Engineer: The target is the antitoxin HicB from Actinomycetes, possibly one domain of it: MTTINVTASRWSGGWELEISPTDHTQVRHLSNARQQVIDYLDTMYDDVDHTGWTINIIPDIGELAESLTQARAATEAAAKAQEQAAAQTRATVRSLLDAGYTQADTAALMGVSRARISQLAKA

The starting minibinder is: SSAEEFLRARLEEMTPMLEAYGDERLWAIRDEAFRLLQSGDPANNARIRELYVEFMAEARRLRRAAQ

Analyst: Every structure and outcome here is computed, and none rests on a measured affinity.

Engineer: Gain, loss or no change from F6Y with R63K?

Analyst: A large predicted loss. In the parent sequence, Phe6 in helix 1 rests on the target's Asp42 and Thr43, while Arg63 in helix 3 covers target Trp11 and forms a salt bridge with Glu16. The variant has no reliable pose, so either the added hydroxyl or the missing guanidinium group could be responsible.

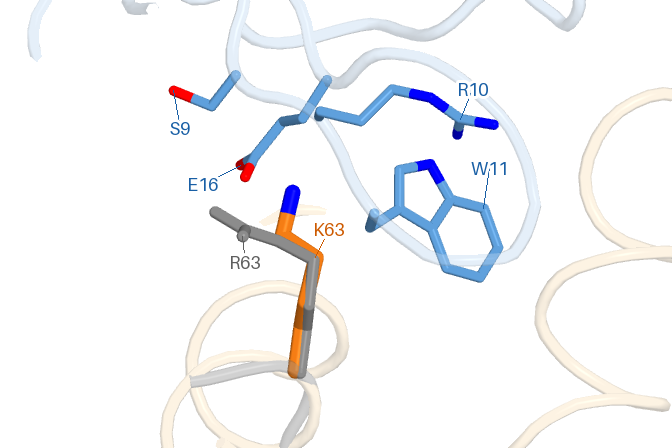
R63K overlaid on the parent pose, with the old side chain gray, the new one orange and target Ser9, Arg10, Trp11 and Glu16 blue. Here and below, any dashes link polar atoms that lie close in one sampled model; a bond that most other predictions lack is treated as absent in the text.

Engineer: Does binding get worse or better with R10K and R64I?

Analyst: Most likely neither. Binder position 10 trades target Tyr40 and Thr43 for a hydrogen bond to the Gln26 backbone, and position 64 gives up only a glancing contact with Glu18. Binder Phe6 gains packing while other contacts fade, perhaps evening things out. The parent sequence stays.

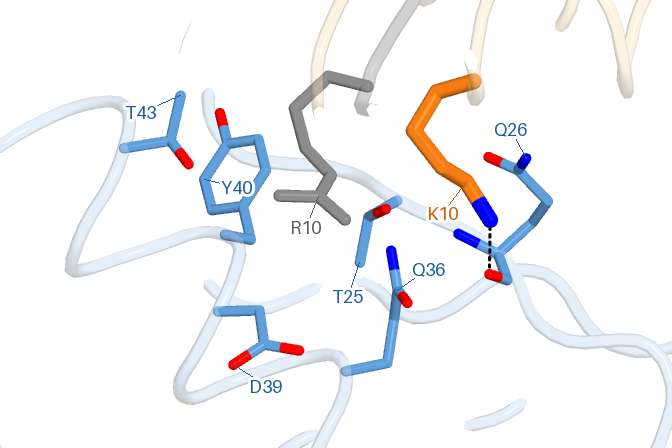
R10K near target Gln26, Tyr40 and Thr43.

Engineer: Is L7I with R49A something I'd regret ordering?

Analyst: Probably; predicted binding falls sharply, with no dependable pose. Binder Leu7 touches target Thr43. Arg49, in helix 3, hydrogen-bonds to the Thr43 backbone, lies against Met44 and pairs with Asp46. Alanine cannot supply those polar contacts, though the branched isoleucine may also hurt.

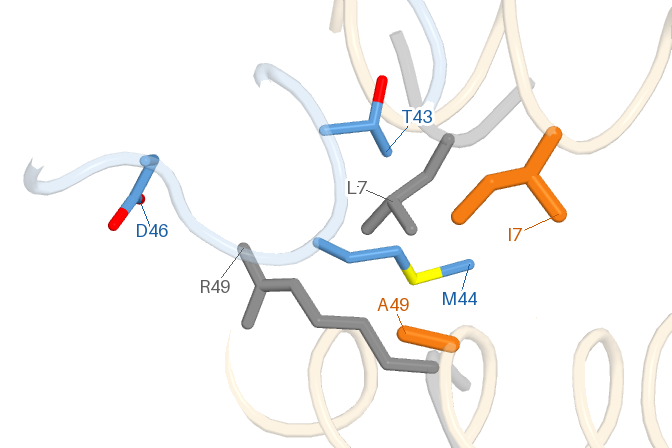
R49A and L7I near target Thr43, Met44 and Asp46.

Engineer: Gain, loss or no change from E13D with V53A?

Analyst: A large computed loss, without a convincing pose. Binder Glu13, in helix 1, hydrogen-bonds to target Gln36 and has a backbone hydrogen bond with Gln26. Val53, in helix 3, only grazes the target. Both side chains shrink, and the contacts don't reveal which matters.

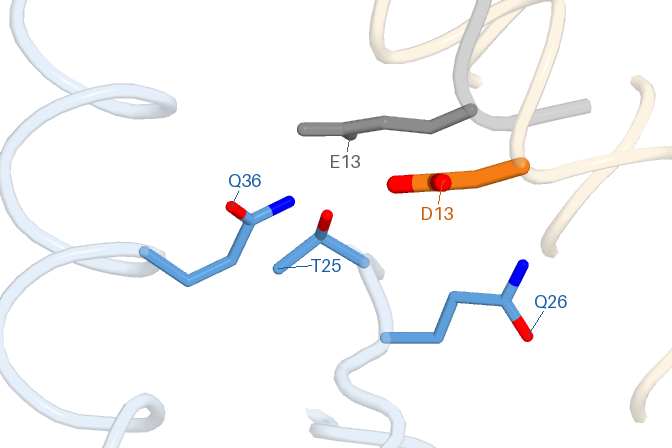
E13D near target Thr25, Gln26 and Gln36.

Engineer: Is binding worse or better with E13R and R60K?

Analyst: Much worse, most likely, and no pose is trustworthy. Binder position 13 reverses charge where it bonded to target Gln36. Arg60, in helix 3, had packed against target Glu16 and His24, hydrogen-bonding to the latter. Either disturbance might contribute.

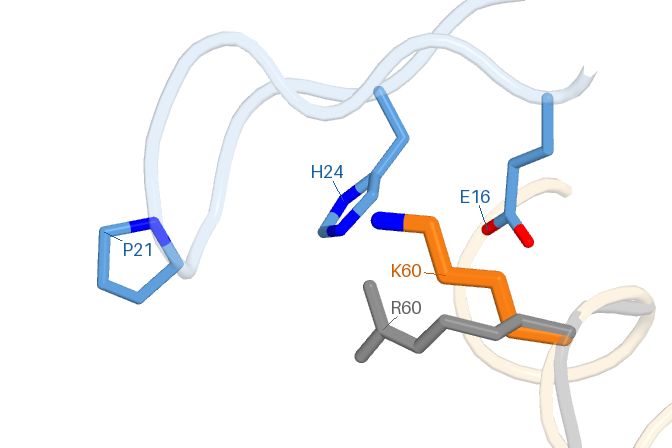
R60K overlaid on the parent pose near target Glu16, Pro21 and His24.

Engineer: Would I regret ordering R10Q with E13D?

Analyst: No, predicted binding improves, and this becomes the parent sequence. Binder Gln10 gives up target Tyr40 and Thr43 but takes over the hydrogen bond to Gln36. Asp13 bonds to Gln26 and forms a salt bridge with target Arg28, while binder Phe6 spreads onto Gln36, Asp39 and Tyr40. Since E13D fared badly with V53A, its effect seems to depend on its partner.

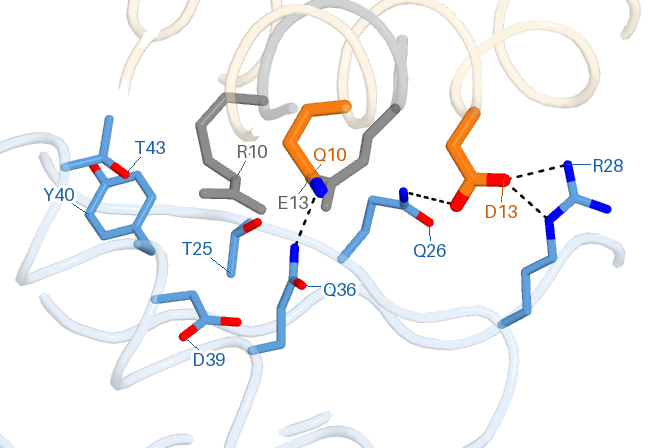
R10Q and E13D near target Gln26, Arg28, Gln36 and Thr43.

Engineer: Gain, loss or no change from F6M with Y52Q?

Analyst: A steep predicted loss, with no credible pose. Both rings being replaced lean on target Tyr40, and binder Tyr52, in helix 3, also hydrogen-bonds to Thr25 and touches Met44. Flexible side chains may cover that patch less well.

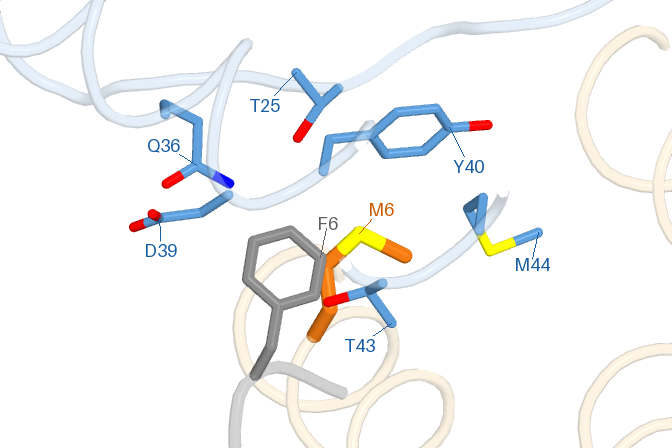
F6M near target Gln36, Asp39, Tyr40 and Thr43.

Engineer: Does binding get worse or better with R49D and R60Q?

Analyst: Far worse, most likely; the binder's placement becomes uncertain. Its Arg49 paired with target Asp46, and its Arg60 with Glu16 and Glu18. Both positive charges go, and the new aspartate could repel Asp46.

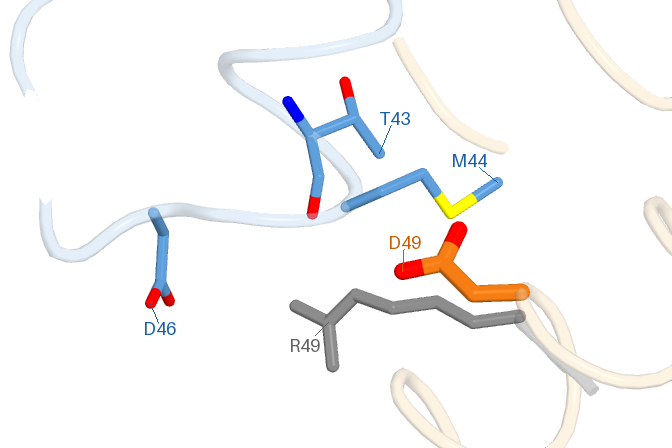
R49D overlaid on the parent pose near target Thr43, Met44 and Asp46.

Engineer: Is F6R with Y21F an order I'd regret?

Analyst: No, it improves modelled binding, and both substitutions carry forward. Binder Arg6 leaves target Gln36, Asp39 and Tyr40 to lie along Asp42 and Thr43, hydrogen-bonding to the Asp42 backbone. A positive charge plausibly suits that acidic stretch. In helix 1, Phe21 keeps the tyrosine's contact with target Trp11, and Pro16 joins it, although Asp13 loses its salt bridge. Neither substitution can take sole credit.

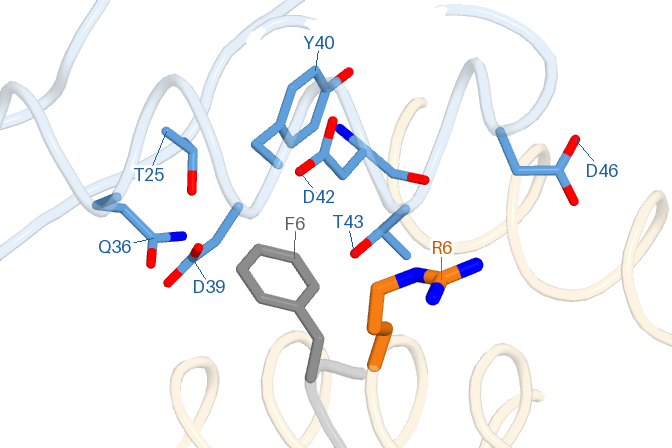
F6R near target Asp39, Tyr40, Asp42 and Thr43.

Engineer: Gain, loss or no change from P16Y with Y52D?

Analyst: A large predicted loss, leaving no reliable pose. Binder Pro16 sat against target Trp11, where tyrosine adds considerable bulk. Aspartate at 52 removes the ring that met target Tyr40 and the hydroxyl available to Thr25. This is another poor result without Tyr52, though again in a pair.

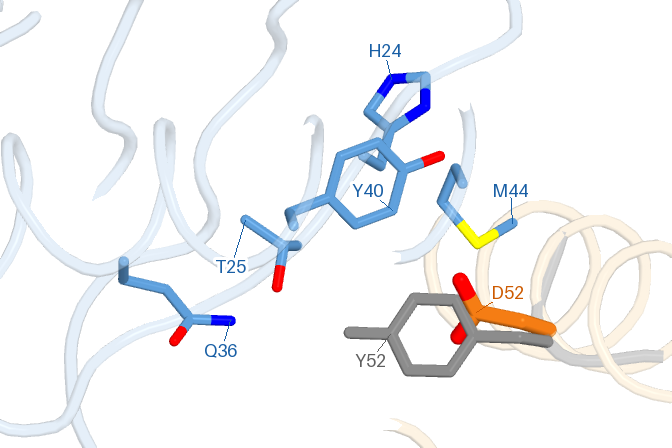
Y52D overlaid on the parent pose near target Thr25, Tyr40 and Met44.

Engineer: Is binding worse or better with R49Y and R60K?

Analyst: Much worse, most likely, with no settled pose. Lysine keeps the binder's charge near target Glu18, but tyrosine cannot replace Arg49's salt bridge to Asp46. Bulk alone may be insufficient at 49.

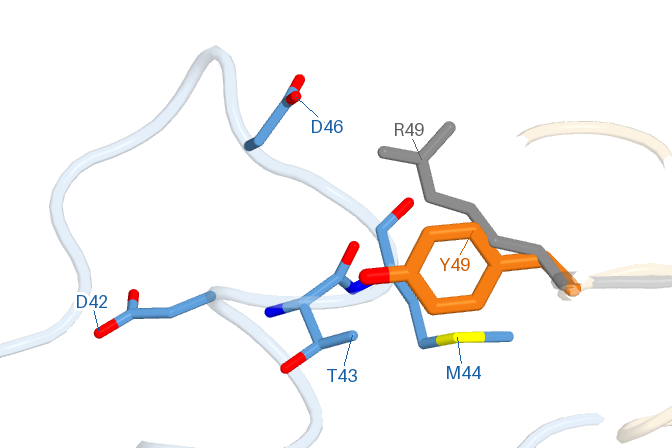
R49Y overlaid on the parent pose near target Thr43, Met44 and Asp46.

Engineer: Would I regret Q10H with V53S?

Analyst: Probably; predicted binding gets worse. Binder His10 rests on target Asp39 and Tyr40, without glutamine's hydrogen bond to Gln36 or its contact with Thr43. Ser53 merely brushes Tyr40. The missing bond may matter, but so might putting serine, a weak helix former, in helix 3.

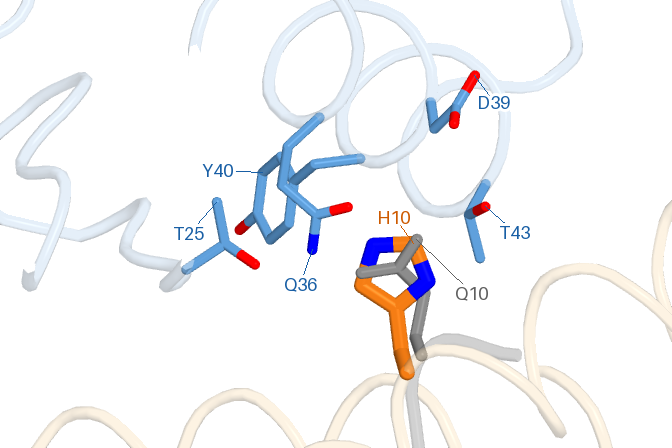
Q10H near target Gln36, Asp39, Tyr40 and Thr43.

Engineer: Gain, loss or no change from R6Y with R49M?

Analyst: A large computed loss, with no dependable pose. Both binder arginines bonded to the target backbone, at Asp42 and Thr43 respectively. Methionine could still pack against Met44 but cannot pair with Asp46, which again suggests that position 49 needs its charged tip.

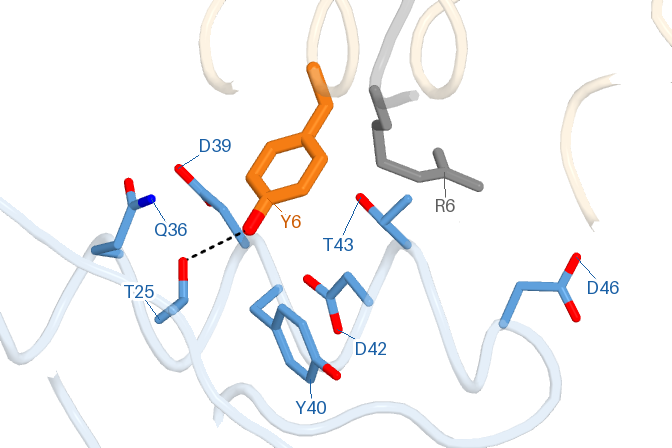
R6Y near target Asp39, Asp42, Thr43 and Asp46.

Engineer: Does binding get worse or better with M17T and R60K?

Analyst: Most likely neither, so the parent sequence stays. In helix 1, Thr17 swaps methionine's packing on target Trp11 and Gln26 for a hydrogen bond to Gln26. Binder Lys60 keeps the salt bridge to Glu18 and the hydrogen bond to His24. Lysine can apparently serve here, which points suspicion at its earlier partners, E13R and R49Y.

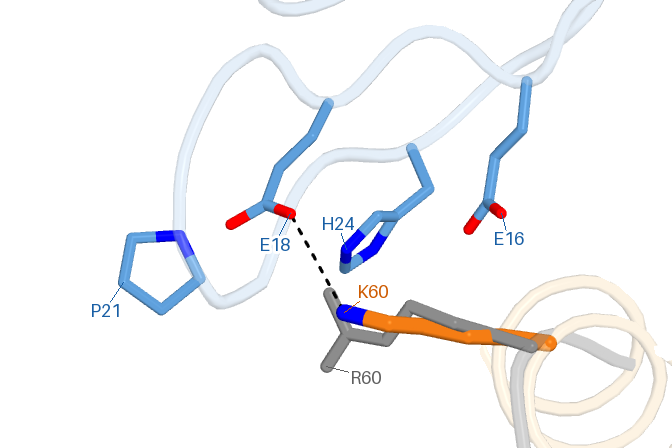
R60K near target Glu16, Glu18 and His24.

Engineer: Is L7K with Q10R something I'd regret ordering?

Analyst: Probably; predicted binding drops sharply and the binder shifts. Its Lys7 touches target Asp39, whereas leucine touched Thr43, and its Arg10 forms a salt bridge with Asp39. Binder Arg49 loses its bond to the Thr43 backbone. The new salt bridge seemingly fails to make up for the displaced contacts.

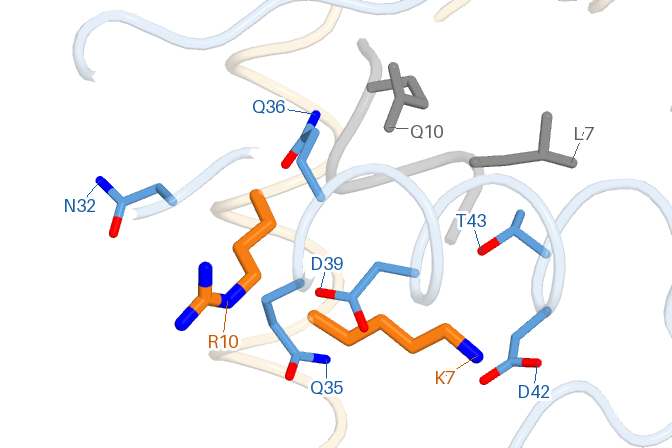
Q10R and L7K, with the old binder overlaid on the new pose, near target Gln36, Asp39 and Thr43.

Engineer: Gain, loss or no change from Q10R with M17V?

Analyst: A predicted gain, and both are kept. Binder Arg10 lies across target Asp39, Tyr40 and Thr43 and hydrogen-bonds to Thr43. It releases Gln36, which binder Asp13 picks up along with Thr25. Val17 leaves Gln26 but keeps nonpolar contact with Trp11. Arginine works here with Leu7 intact, suggesting that L7K caused the previous trouble, though M17V may contribute to the gain.

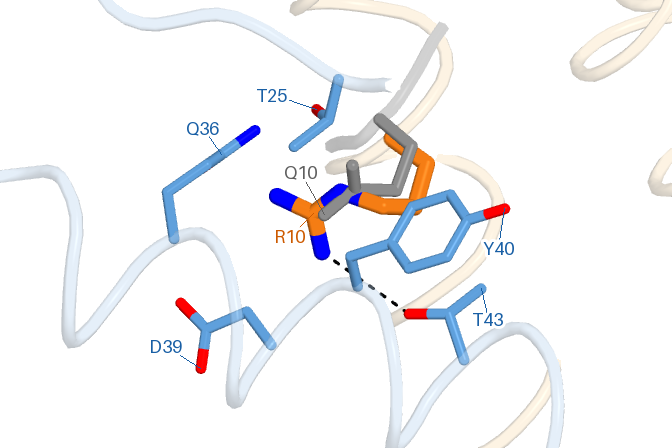
Q10R near target Gln36, Asp39, Tyr40 and Thr43.

Engineer: Which design comes out best overall?

Analyst: That last variant, with a confidently modelled interface and far better predicted binding than the start. It carries F6R, E13D, M17V and Y21F, with Arg10 restored: SSAEERLRARLEDMTPVLEAFGDERLWAIRDEAFRLLQSGDPANNARIRELYVEFMAEARRLRRAAQ

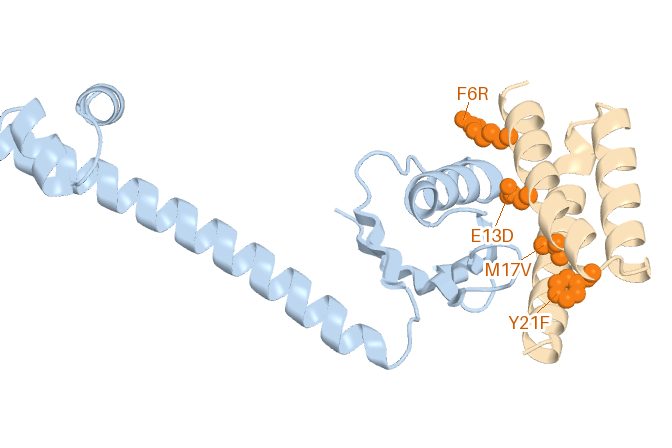
The final complex, with the target pale blue, the binder pale orange and side chains that differ from the start as orange spheres.

Engineer: What does this target want from a binder?

Analyst: The predictions favor positive side chains along its acidic patches. In helix 3, that means Arg49 at target Thr43 and Asp46, arginine or lysine at 60 by Glu18 and His24, and Arg63 by Glu16 and Trp11. Binder Tyr52 supplies a ring for target Tyr40 and a hydrogen bond to Thr25.

In helix 1, they favor Arg6, Leu7 and Arg10 around target Thr43, a short acidic Asp13 bonding to Thr25, Gln26 and Gln36, and nonpolar Val17, Ala20 and Phe21 around Trp11. Binder Pro16 and Glu19 meet target Arg28.

Above all, avoid replacing the binder's Arg49, Tyr52 or Leu7, since every such variant has much weaker predicted binding, and be wary of shrinking Val53. All substitutions come in pairs, so each position's role remains an inference.